Student: The target is a phage baseplate plug family protein from Fibrobacter.

Target sequence: MLEIPFNPSISADQKFQVLIPEQMVITLRLLWNGRASAWFVTVSSDSGELGQFRLVERFPILREHKALSPIKGDIIVLPLSEGQGKPLSEYSALGDSWGMFWISPEELAEWEAANALG

Starting binder: MFERMLRRLPPRLRRIVEERFRDYAAEEGVEDLDELDEETLARLGRRFFRRMRRAARRSGNPRAADVAWLFLVALRRALREAQ

Folding the sequences together gives this model.
């Protein structure tokens, strides 16, 4: 599992690269949509743009594109505290109350089993 | 083993997992987690996971189960790398 660092204070529209362990470099573009009250992420690899995904708490964002995705594993937003934090619908929550993580195929399978989504 | 397990998590997830598990271990009369062998830590960890899953179901707040899941992920990875 790898944390994808993010600081919303820098900009509402940010683009950066992440090295997925033992796989590839991907490009992420995070864009705040004020009308939706959500962060959207555009995921790209050297093979091209995979798509644009809404970040939702505790939800693996690539699951609907597994067959087409060059990325093994998934990207998920997890809580950084057990207590009450800002909901992901608040601009500043990502990077503070919630962390963005890449999780391995094994970790994704365990996540789905633990959440009865399997 | 416990210290090696925590190092398998991203730094910002270590605190939430360590603090919660130490509280559980203290309830079970275990104070020195770093002295636990792999088998004992795994057994205590499975009990911790069951406890936290029950708590999450009763409260409707899944965060307790997320913490226990992170513990089991970290433990499994540490055990594999020890082989």
């Amino acid at each position: 599992m790898l944390e994808i660092p993010f600081n919303p204070s820098i900009s509402a529209d940010q683009k950066f690269q992440v090295l997925i362990p033992e796989q590839m470099v991907i490009t992420l573009r995070l864009l705040w949509n004020g009308r939706a009250s959500a962060w959207f992420v555009t995921v790209s690899s050297d093979s091209g743009e995979l798509g644009q995904f809404r970040l939702v708490e505790r939800f693996p964002i690539l699951r609907e594109h597994k067959a087409l995705s060059p990325i093994k594993g998934d990207i998920i937003v997890l809580p950084l505290s057990e207590g009450q934090g800002k909901p992901l619908s608040e601009y500043s929550a990502l990077g503070d109350s919630w962390g963005m993580f890449w999780i391995s195929p094994e970790e994704l399978a365990e996540w789905e089993a633990a959440n009865a989504l399997g | 083993m416990f210290e090696r397990m925590l190092r398998r998590l991203p730094p910002r997830l270590r605190r939430i997992v360590e603090e919660r598990f130490r509280d559980y271990a203290a309830e079970e009369g275990v104070e020195d987690l770093d002295e636990l062998d792999e088998e004992t830590l795994a057994r205590l960890g499975r009990r911790f996971f069951r406890r936290m899953r029950r708590a999450a179901r009763r409260s409707g707040n899944p965060r307790a189960a997320d913490v226990a899941w992170l513990f089991l992920v970290a433990l499994r990875r540490a055990l594999r790398e020890a082989q």

All the structures and binding outcomes here are computed predictions, and none is measured.

What does p.Pro62Glu do to the binder?

Tutor: Pro62, in the binder's fourth helix, rests against the target's Arg58. This candidate is predicted to bind worse, so the starting design remains the parent sequence. Glutamate keeps the contact and adds a salt bridge to Arg58, while binder Ile16 loses touch with target Ser81. The new charge pair may be worth too little to offset small shifts elsewhere.

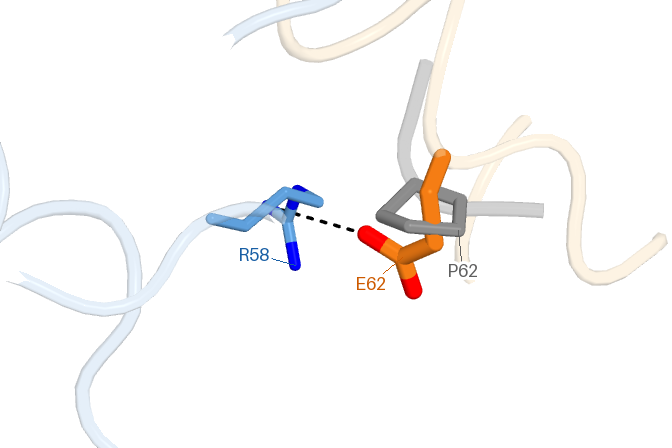
The binder's p.Pro62Glu is shown beside target Arg58, with the old side chain gray, the new one orange and the target blue. Each close-up shows one of several predicted models, with close polar atoms joined by dashes; some don't hold up in repeat predictions, and the text doesn't count them.

Student: What about p.Arg63Lys, next door?

Tutor: Arg63 lies against target Pro79 and Glu82 and hydrogen bonds to the backbone of Ser81 and Gly83. Predicted affinity increases, and this becomes the parent sequence. Lysine keeps those contacts except the Ser81 bond, and reaches target Trp98. Elsewhere, binder Arg53 and Trp69 gain hydrogen bonds to the target backbone, and binder Arg80 pairs with target Glu106. A smaller positive side chain perhaps lets the helix settle differently.

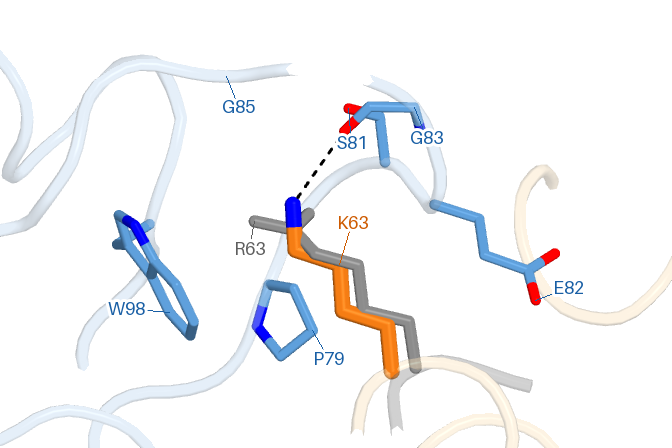
The change p.Arg63Lys is shown with target Pro79, Ser81, Glu82, Gly83 and Trp98.

Student: How does p.Asp66Val fare, a turn along that helix?

Tutor: Asp66 touches target Arg58 and Pro79 and forms a salt bridge with the arginine. Computed binding goes up, so Val66 joins Lys63 in the parent sequence. Valine gives up the salt bridge but touches both residues and also target Trp111. A nonpolar side chain probably suits the proline and tryptophan rings better than a carboxylate, which is costly to remove from water.

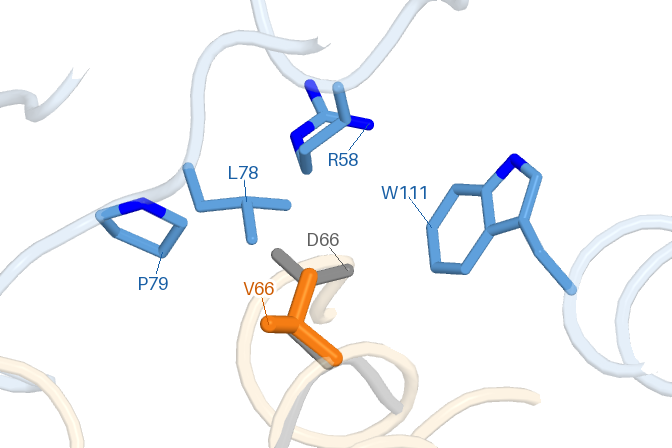
Target Arg58, Leu78, Pro79 and Trp111 surround p.Asp66Val.

Student: And p.Lys63Met?

Tutor: In the current parent sequence, Lys63 meets target Pro79 and Glu82 and bonds to the backbone of Ser81 and Gly83. Predicted binding is about the same, and lysine stays. Methionine retains the Pro79 and Glu82 contacts without the hydrogen bonds, suggesting that those bonds bring little net benefit.

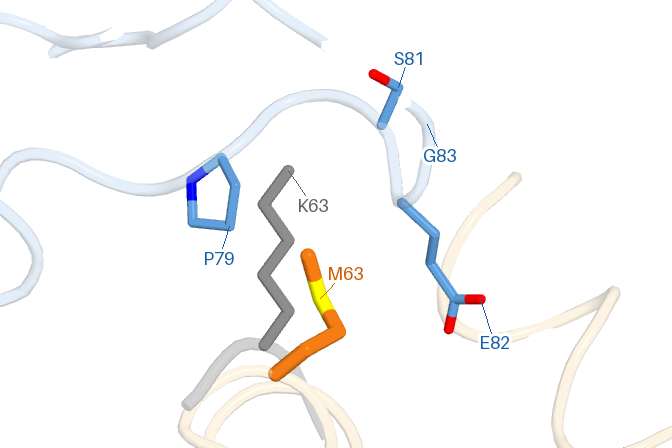
The change p.Lys63Met appears beside target Pro79, Ser81, Glu82 and Gly83.

Student: What happens with p.Pro10Ser?

Tutor: Pro10 sits in a binder loop, against target Met1 and Phe101. Predicted binding is far weaker, and the change is dropped. The candidate has no reliable placement on the target, so its contacts are unknown. Serine probably removes both a nonpolar surface and the rigidity that proline gives the loop.

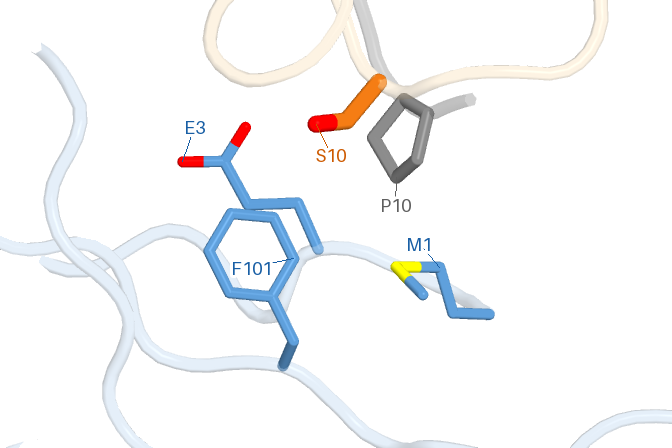
The p.Pro10Ser candidate is laid onto the earlier pose, near target Met1, Glu3 and Phe101.

Student: What does p.Arg53Ile do in the third helix?

Tutor: Arg53 only grazes target Leu117. The candidate underperforms in silico, so arginine remains. Isoleucine makes the same marginal contact, which leaves the result unexplained.

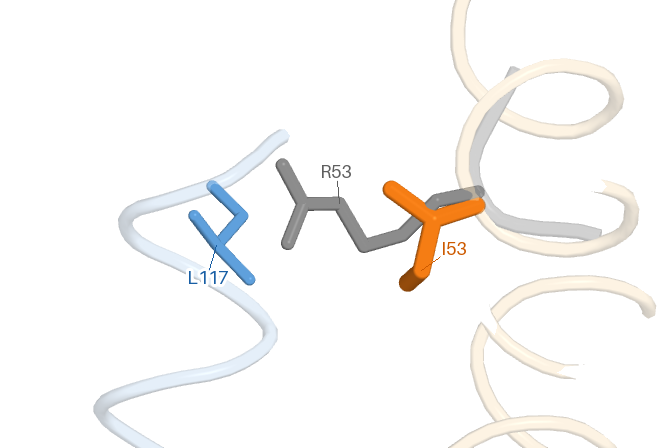
The change p.Arg53Ile is shown near target Leu117.

Student: How about p.Leu13Ile, in the second helix?

Tutor: Leu13 nestles against target Leu78 and Phe101. Computed binding goes down, and leucine is kept. Isoleucine touches the same partners, and binder Val66 even gains contact with Leu78, so the contacts offer no clear cause. Branching closer to the backbone may suit the helix or this hydrophobic patch less well.

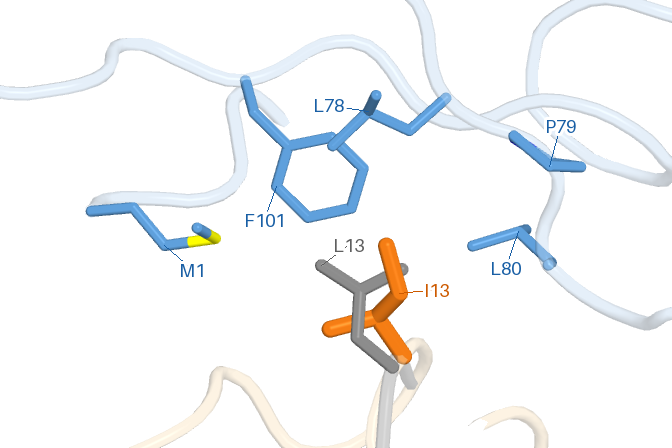
Target Met1, Leu78, Pro79, Leu80 and Phe101 are drawn around p.Leu13Ile.

Student: What if p.Arg12Gly and p.Arg77Leu come together?

Tutor: Arg12, in the second helix, forms a salt bridge with target Glu3, leans on Leu80 and hydrogen bonds to the backbone of Gly95. The binder's Arg77, in the fourth helix, pairs with target Glu107. Predicted affinity decreases sharply, and neither change is kept. No dependable bound arrangement emerges. Both changes remove partners for acidic target residues, and glycine may loosen the helix, but their effects cannot be separated.

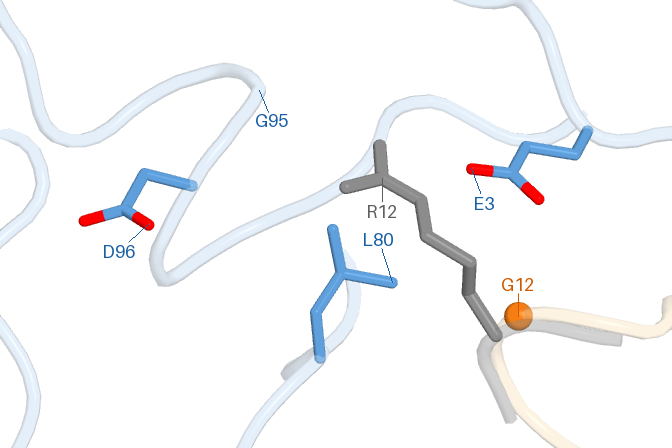
The change p.Arg12Gly is shown with target Glu3, Leu80, Gly95 and Asp96.

Student: And p.Leu13Asn with p.Arg77Glu?

Tutor: Leu13 contacts target Leu78 and Phe101, while binder Arg77 has its salt bridge to target Glu107. This candidate is predicted to bind far worse, leaving the parent sequence as it is. Its position on the target is uncertain. Asparagine would put a polar group against a hydrophobic patch, and glutamate would face another negative charge. Either or both could be responsible.

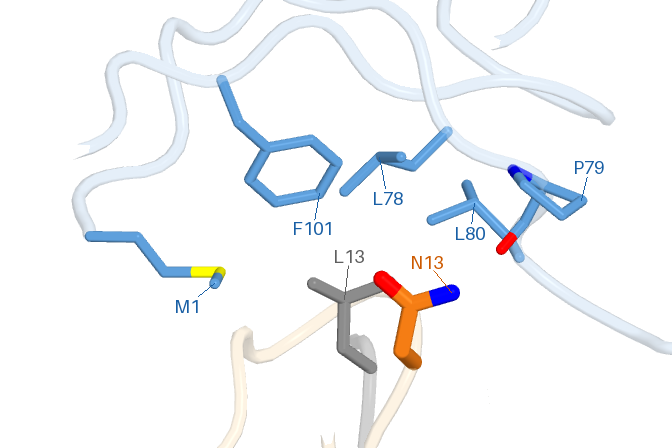
The change p.Leu13Asn is overlaid on the earlier pose, among target Met1, Leu78, Pro79, Leu80 and Phe101.

Student: What comes of p.Lys63Met with p.Trp69Phe?

Tutor: Lys63 contacts target Pro79 and Glu82 and the backbone of Ser81 and Gly83. The binder's Trp69, also in the fourth helix, spreads across target Met1, Leu78, Ile103, Glu107, Glu110 and Trp111, and bonds to the Glu107 backbone. The candidate outperforms in silico, and both changes enter the parent sequence.

Methionine again keeps Pro79 and Glu82 without the hydrogen bonds. Phenylalanine loses Leu78, Ile103 and the backbone bond but holds the rest. Binder Ile16 trades target Glu82 for Leu80, and binder Arg57 reaches target Leu117. Since p.Lys63Met alone is neutral, an easier fit for the smaller ring is the likelier cause, though the changes may cooperate.

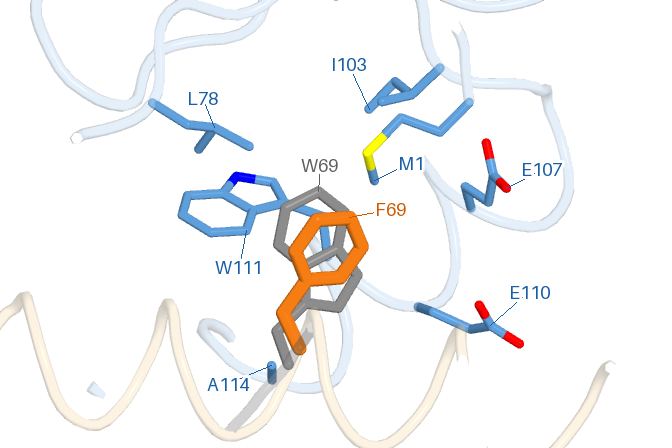
The change p.Trp69Phe appears among target Met1, Leu78, Ile103, Glu107, Glu110 and Trp111.

Student: How does p.Pro62Glu behave in this parent sequence?

Tutor: Pro62 still rests on target Arg58. Computed binding is essentially unchanged, and proline stays. Glutamate again forms the salt bridge, while the new contacts of binder Ile16 and Arg57 disappear. The effect seems to depend on the surrounding sequence, but in neither setting does this charge pair bring a predicted gain.

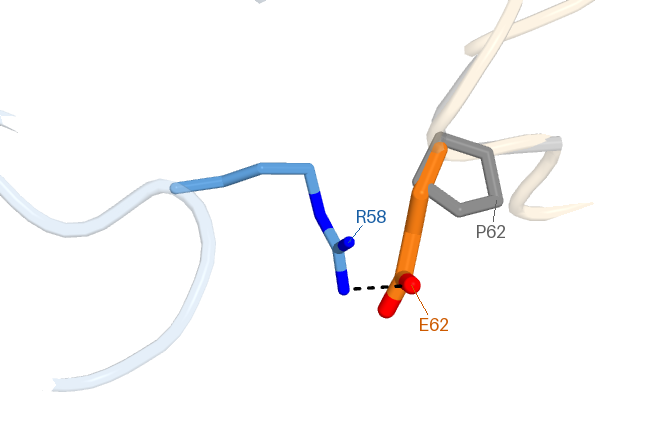
Target Arg58 is drawn next to p.Pro62Glu.

Student: What about p.Arg76His?

Tutor: Arg76, in the fourth helix, lies along target Glu110 and forms a salt bridge with it. Predicted affinity holds about level, so the change is not adopted. Histidine still touches Glu110 and makes a hydrogen bond to it, which may substitute for the salt bridge.

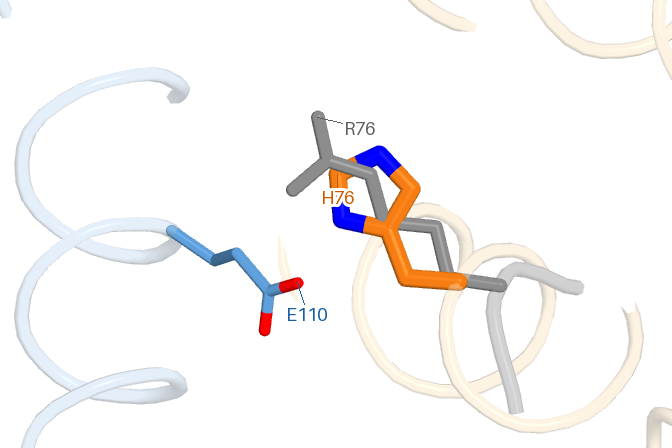
The change p.Arg76His is shown beside target Glu110.

Student: And p.Val73Phe, a turn earlier?

Tutor: Val73 sits against target Glu107 and Glu110. Computed binding goes down steeply, and valine remains. Phenylalanine keeps Glu107, loses Glu110 and reaches target Met1, while binder Ile16 shifts from target Leu80 to Glu82. The ring may be too bulky where these helices meet, nudging the binder out of position.

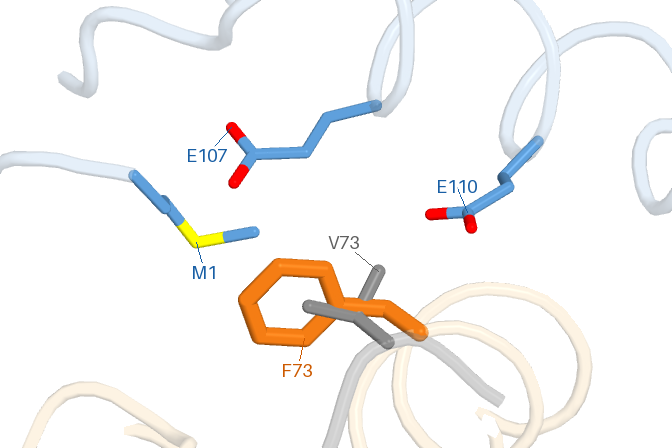
Target Met1, Glu107 and Glu110 are shown around p.Val73Phe.

Student: What does p.Phe69Val do?

Tutor: Phe69 contacts target Met1, Glu107, Glu110 and Trp111. Predicted binding is weaker, so phenylalanine is retained. Valine touches only target Trp111 and Ala114, and neighboring contacts rearrange, with binder Leu70 moving from target Met1 to Trp111. Valine is probably too short to span the surface that either aromatic ring covers.

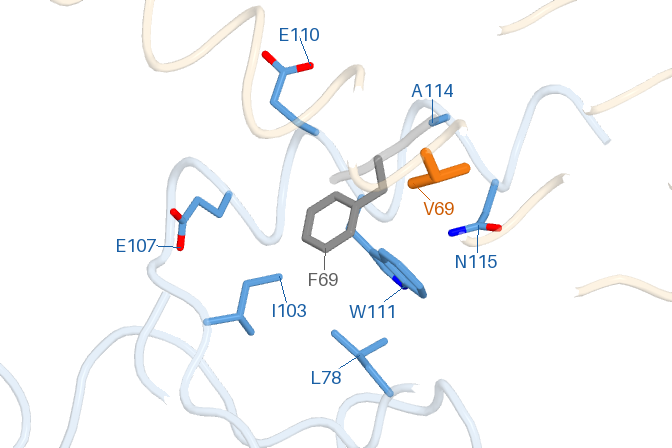
The change p.Phe69Val appears with target Leu78, Ile103, Glu107, Glu110, Trp111 and Ala114.

Student: How does p.Leu13Trp fare?

Tutor: Leu13 still lies against target Leu78 and Phe101. The candidate underperforms in silico by a wide margin and is set aside. It cannot be placed on the target with confidence. Tryptophan is hydrophobic but much larger, and together with the isoleucine result this suggests a site that is selective about shape.

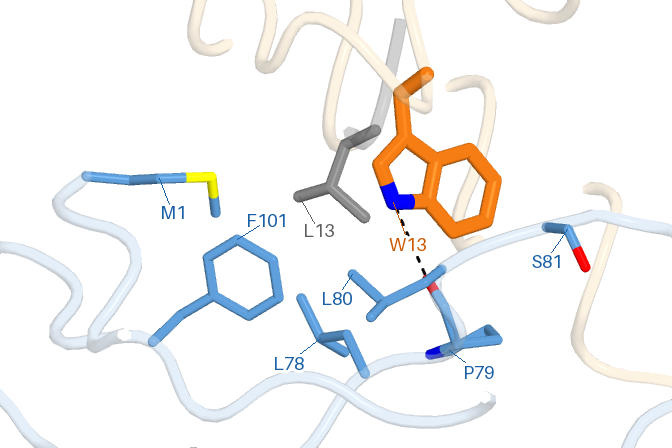
The change p.Leu13Trp is shown among target Met1, Leu78, Pro79, Leu80, Ser81 and Phe101.

Student: What about p.Pro62Ser?

Tutor: Pro62 has target Arg58 as its partner. The candidate is predicted to bind about equally well, and the parent sequence stands. Serine preserves that contact, although binder Ile16 loses target Leu80. The proline ring appears dispensable here, unlike at binder position 10.

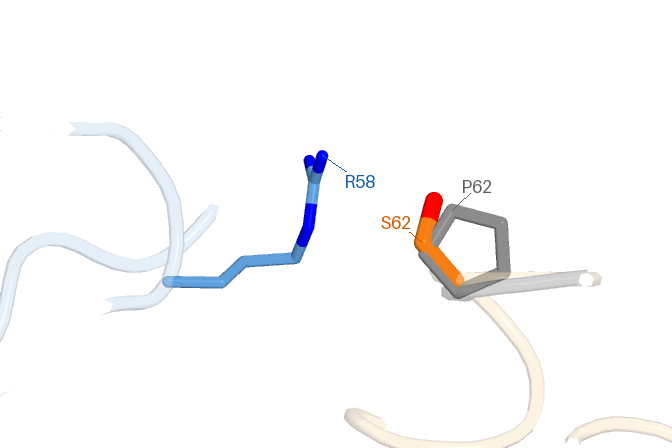
The change p.Pro62Ser appears next to target Arg58.

Student: And p.Arg12Trp?

Tutor: Arg12 engages target Glu3, Leu80 and the Gly95 backbone. Predicted affinity decreases greatly, so arginine stays. There is no trustworthy pose from which to read new contacts. Tryptophan cannot make the salt bridge, and its rigid ring probably cannot mimic arginine's reach. This time the loss can be assigned to position 12 alone.

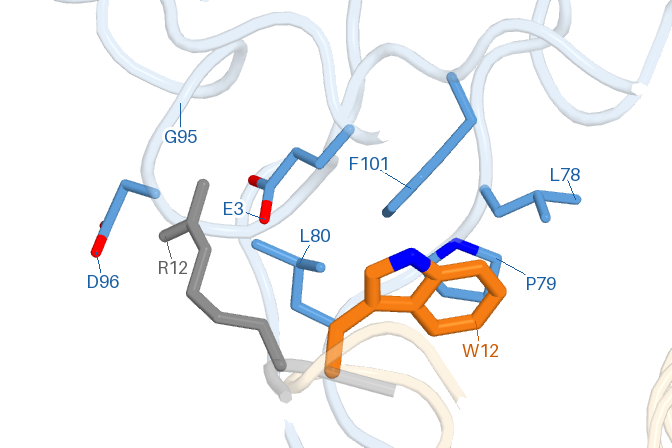
The p.Arg12Trp candidate is laid onto the earlier pose, near target Glu3, Leu80, Gly95, Asp96 and Phe101.

Student: What happens with p.Ala65Gly?

Tutor: Ala65, in the fourth helix, just brushes target Ala114 and Asn115. Predicted binding is stronger, and Gly65 enters the parent sequence. Glycine is just as marginal a contact, while farther along, binder Arg76 gains a salt bridge to target Glu106. The local contacts do not explain the gain. Glycine usually destabilizes helices, but losing the methyl group may let this one sit slightly differently.

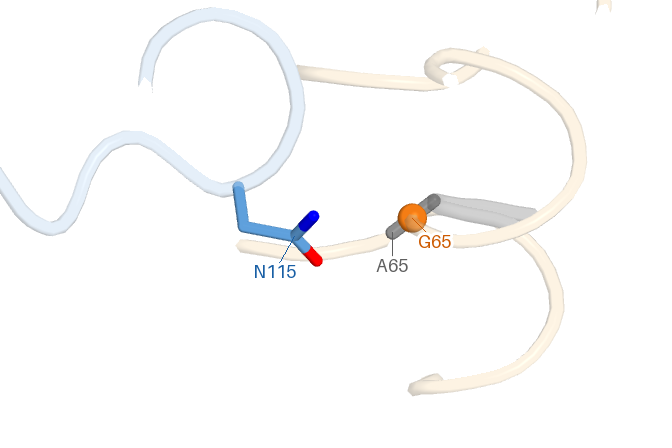
The change p.Ala65Gly is shown near target Asn115.

Student: How about p.Arg53Glu?

Tutor: Arg53 now rests against target Ala114. Computed binding goes down, and the change is not kept. Glutamate makes no lasting contact with the target, and binder Val73 loses target Glu110. As isoleucine also underperforms in silico here, arginine's length or positive charge may be useful near this acidic target helix.

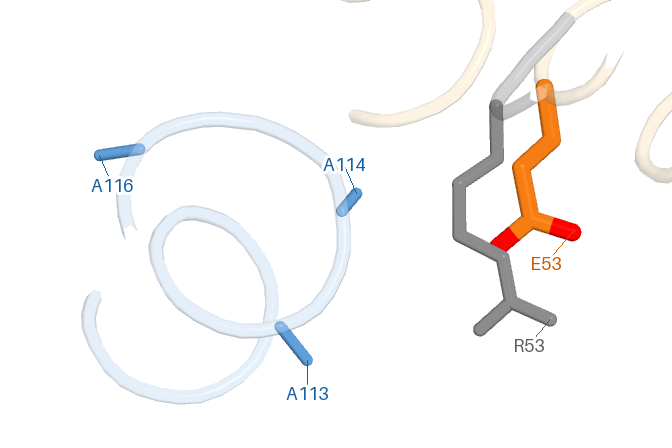
Target Ala113, Ala114 and Ala116 are drawn beside p.Arg53Glu.

Student: Which design comes out best overall?

Tutor: It is the one carrying p.Arg63Met, p.Ala65Gly, p.Asp66Val and p.Trp69Phe, which is predicted to bind far better than the starting design and has a confidently modelled interface.

Final binder: MFERMLRRLPPRLRRIVEERFRDYAAEEGVEDLDELDEETLARLGRRFFRRMRRAARRSGNPMAGVVAFLFLVALRRALREAQ

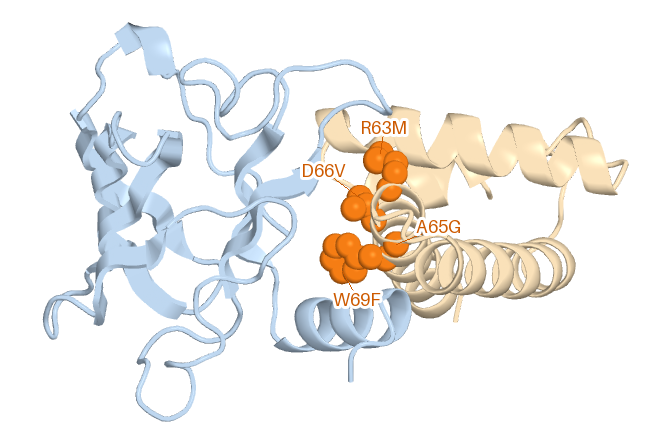
The final complex shows the target in pale blue and the binder in pale orange, with side chains that differ from the start as orange spheres.

Student: What does this target want from a binder?

Tutor: The predictions favor closely fitted nonpolar contacts bordered by positive charges. On one side, binder Pro10 and Leu13 cover target Met1, Leu78 and Phe101, while binder Arg12 reaches target Glu3 and the Gly95 backbone. Every candidate altering those binder positions is predicted to bind worse.

Along the binder's fourth helix, the predictions favor a small hydrophobic residue at 66 against target Pro79 and Trp111, an aromatic ring at 69, probably phenylalanine, and a compact side chain at 73. Glycine is preferred to alanine at 65, for unclear reasons. Binder positions 62, 63 and 76 are more tolerant: serine can serve at 62, lysine or methionine at 63, and histidine at 76.

Around this center, arginine is favored at binder position 53. Binder Arg20 pairs with target Glu82, and binder Arg76, Arg77 and Arg80 meet the target's acidic patch of Glu106, Glu107 and Glu110, although none of these pairs is shown to be essential on its own.

The predictions argue against bulky rings at binder positions 12, 13 and 73, serine at 10, isoleucine at 13 and valine at 69. They also caution against valuing a salt bridge for its own sake: adding one to target Arg58 brings no computed gain, whereas trading one for nonpolar contact increases predicted affinity.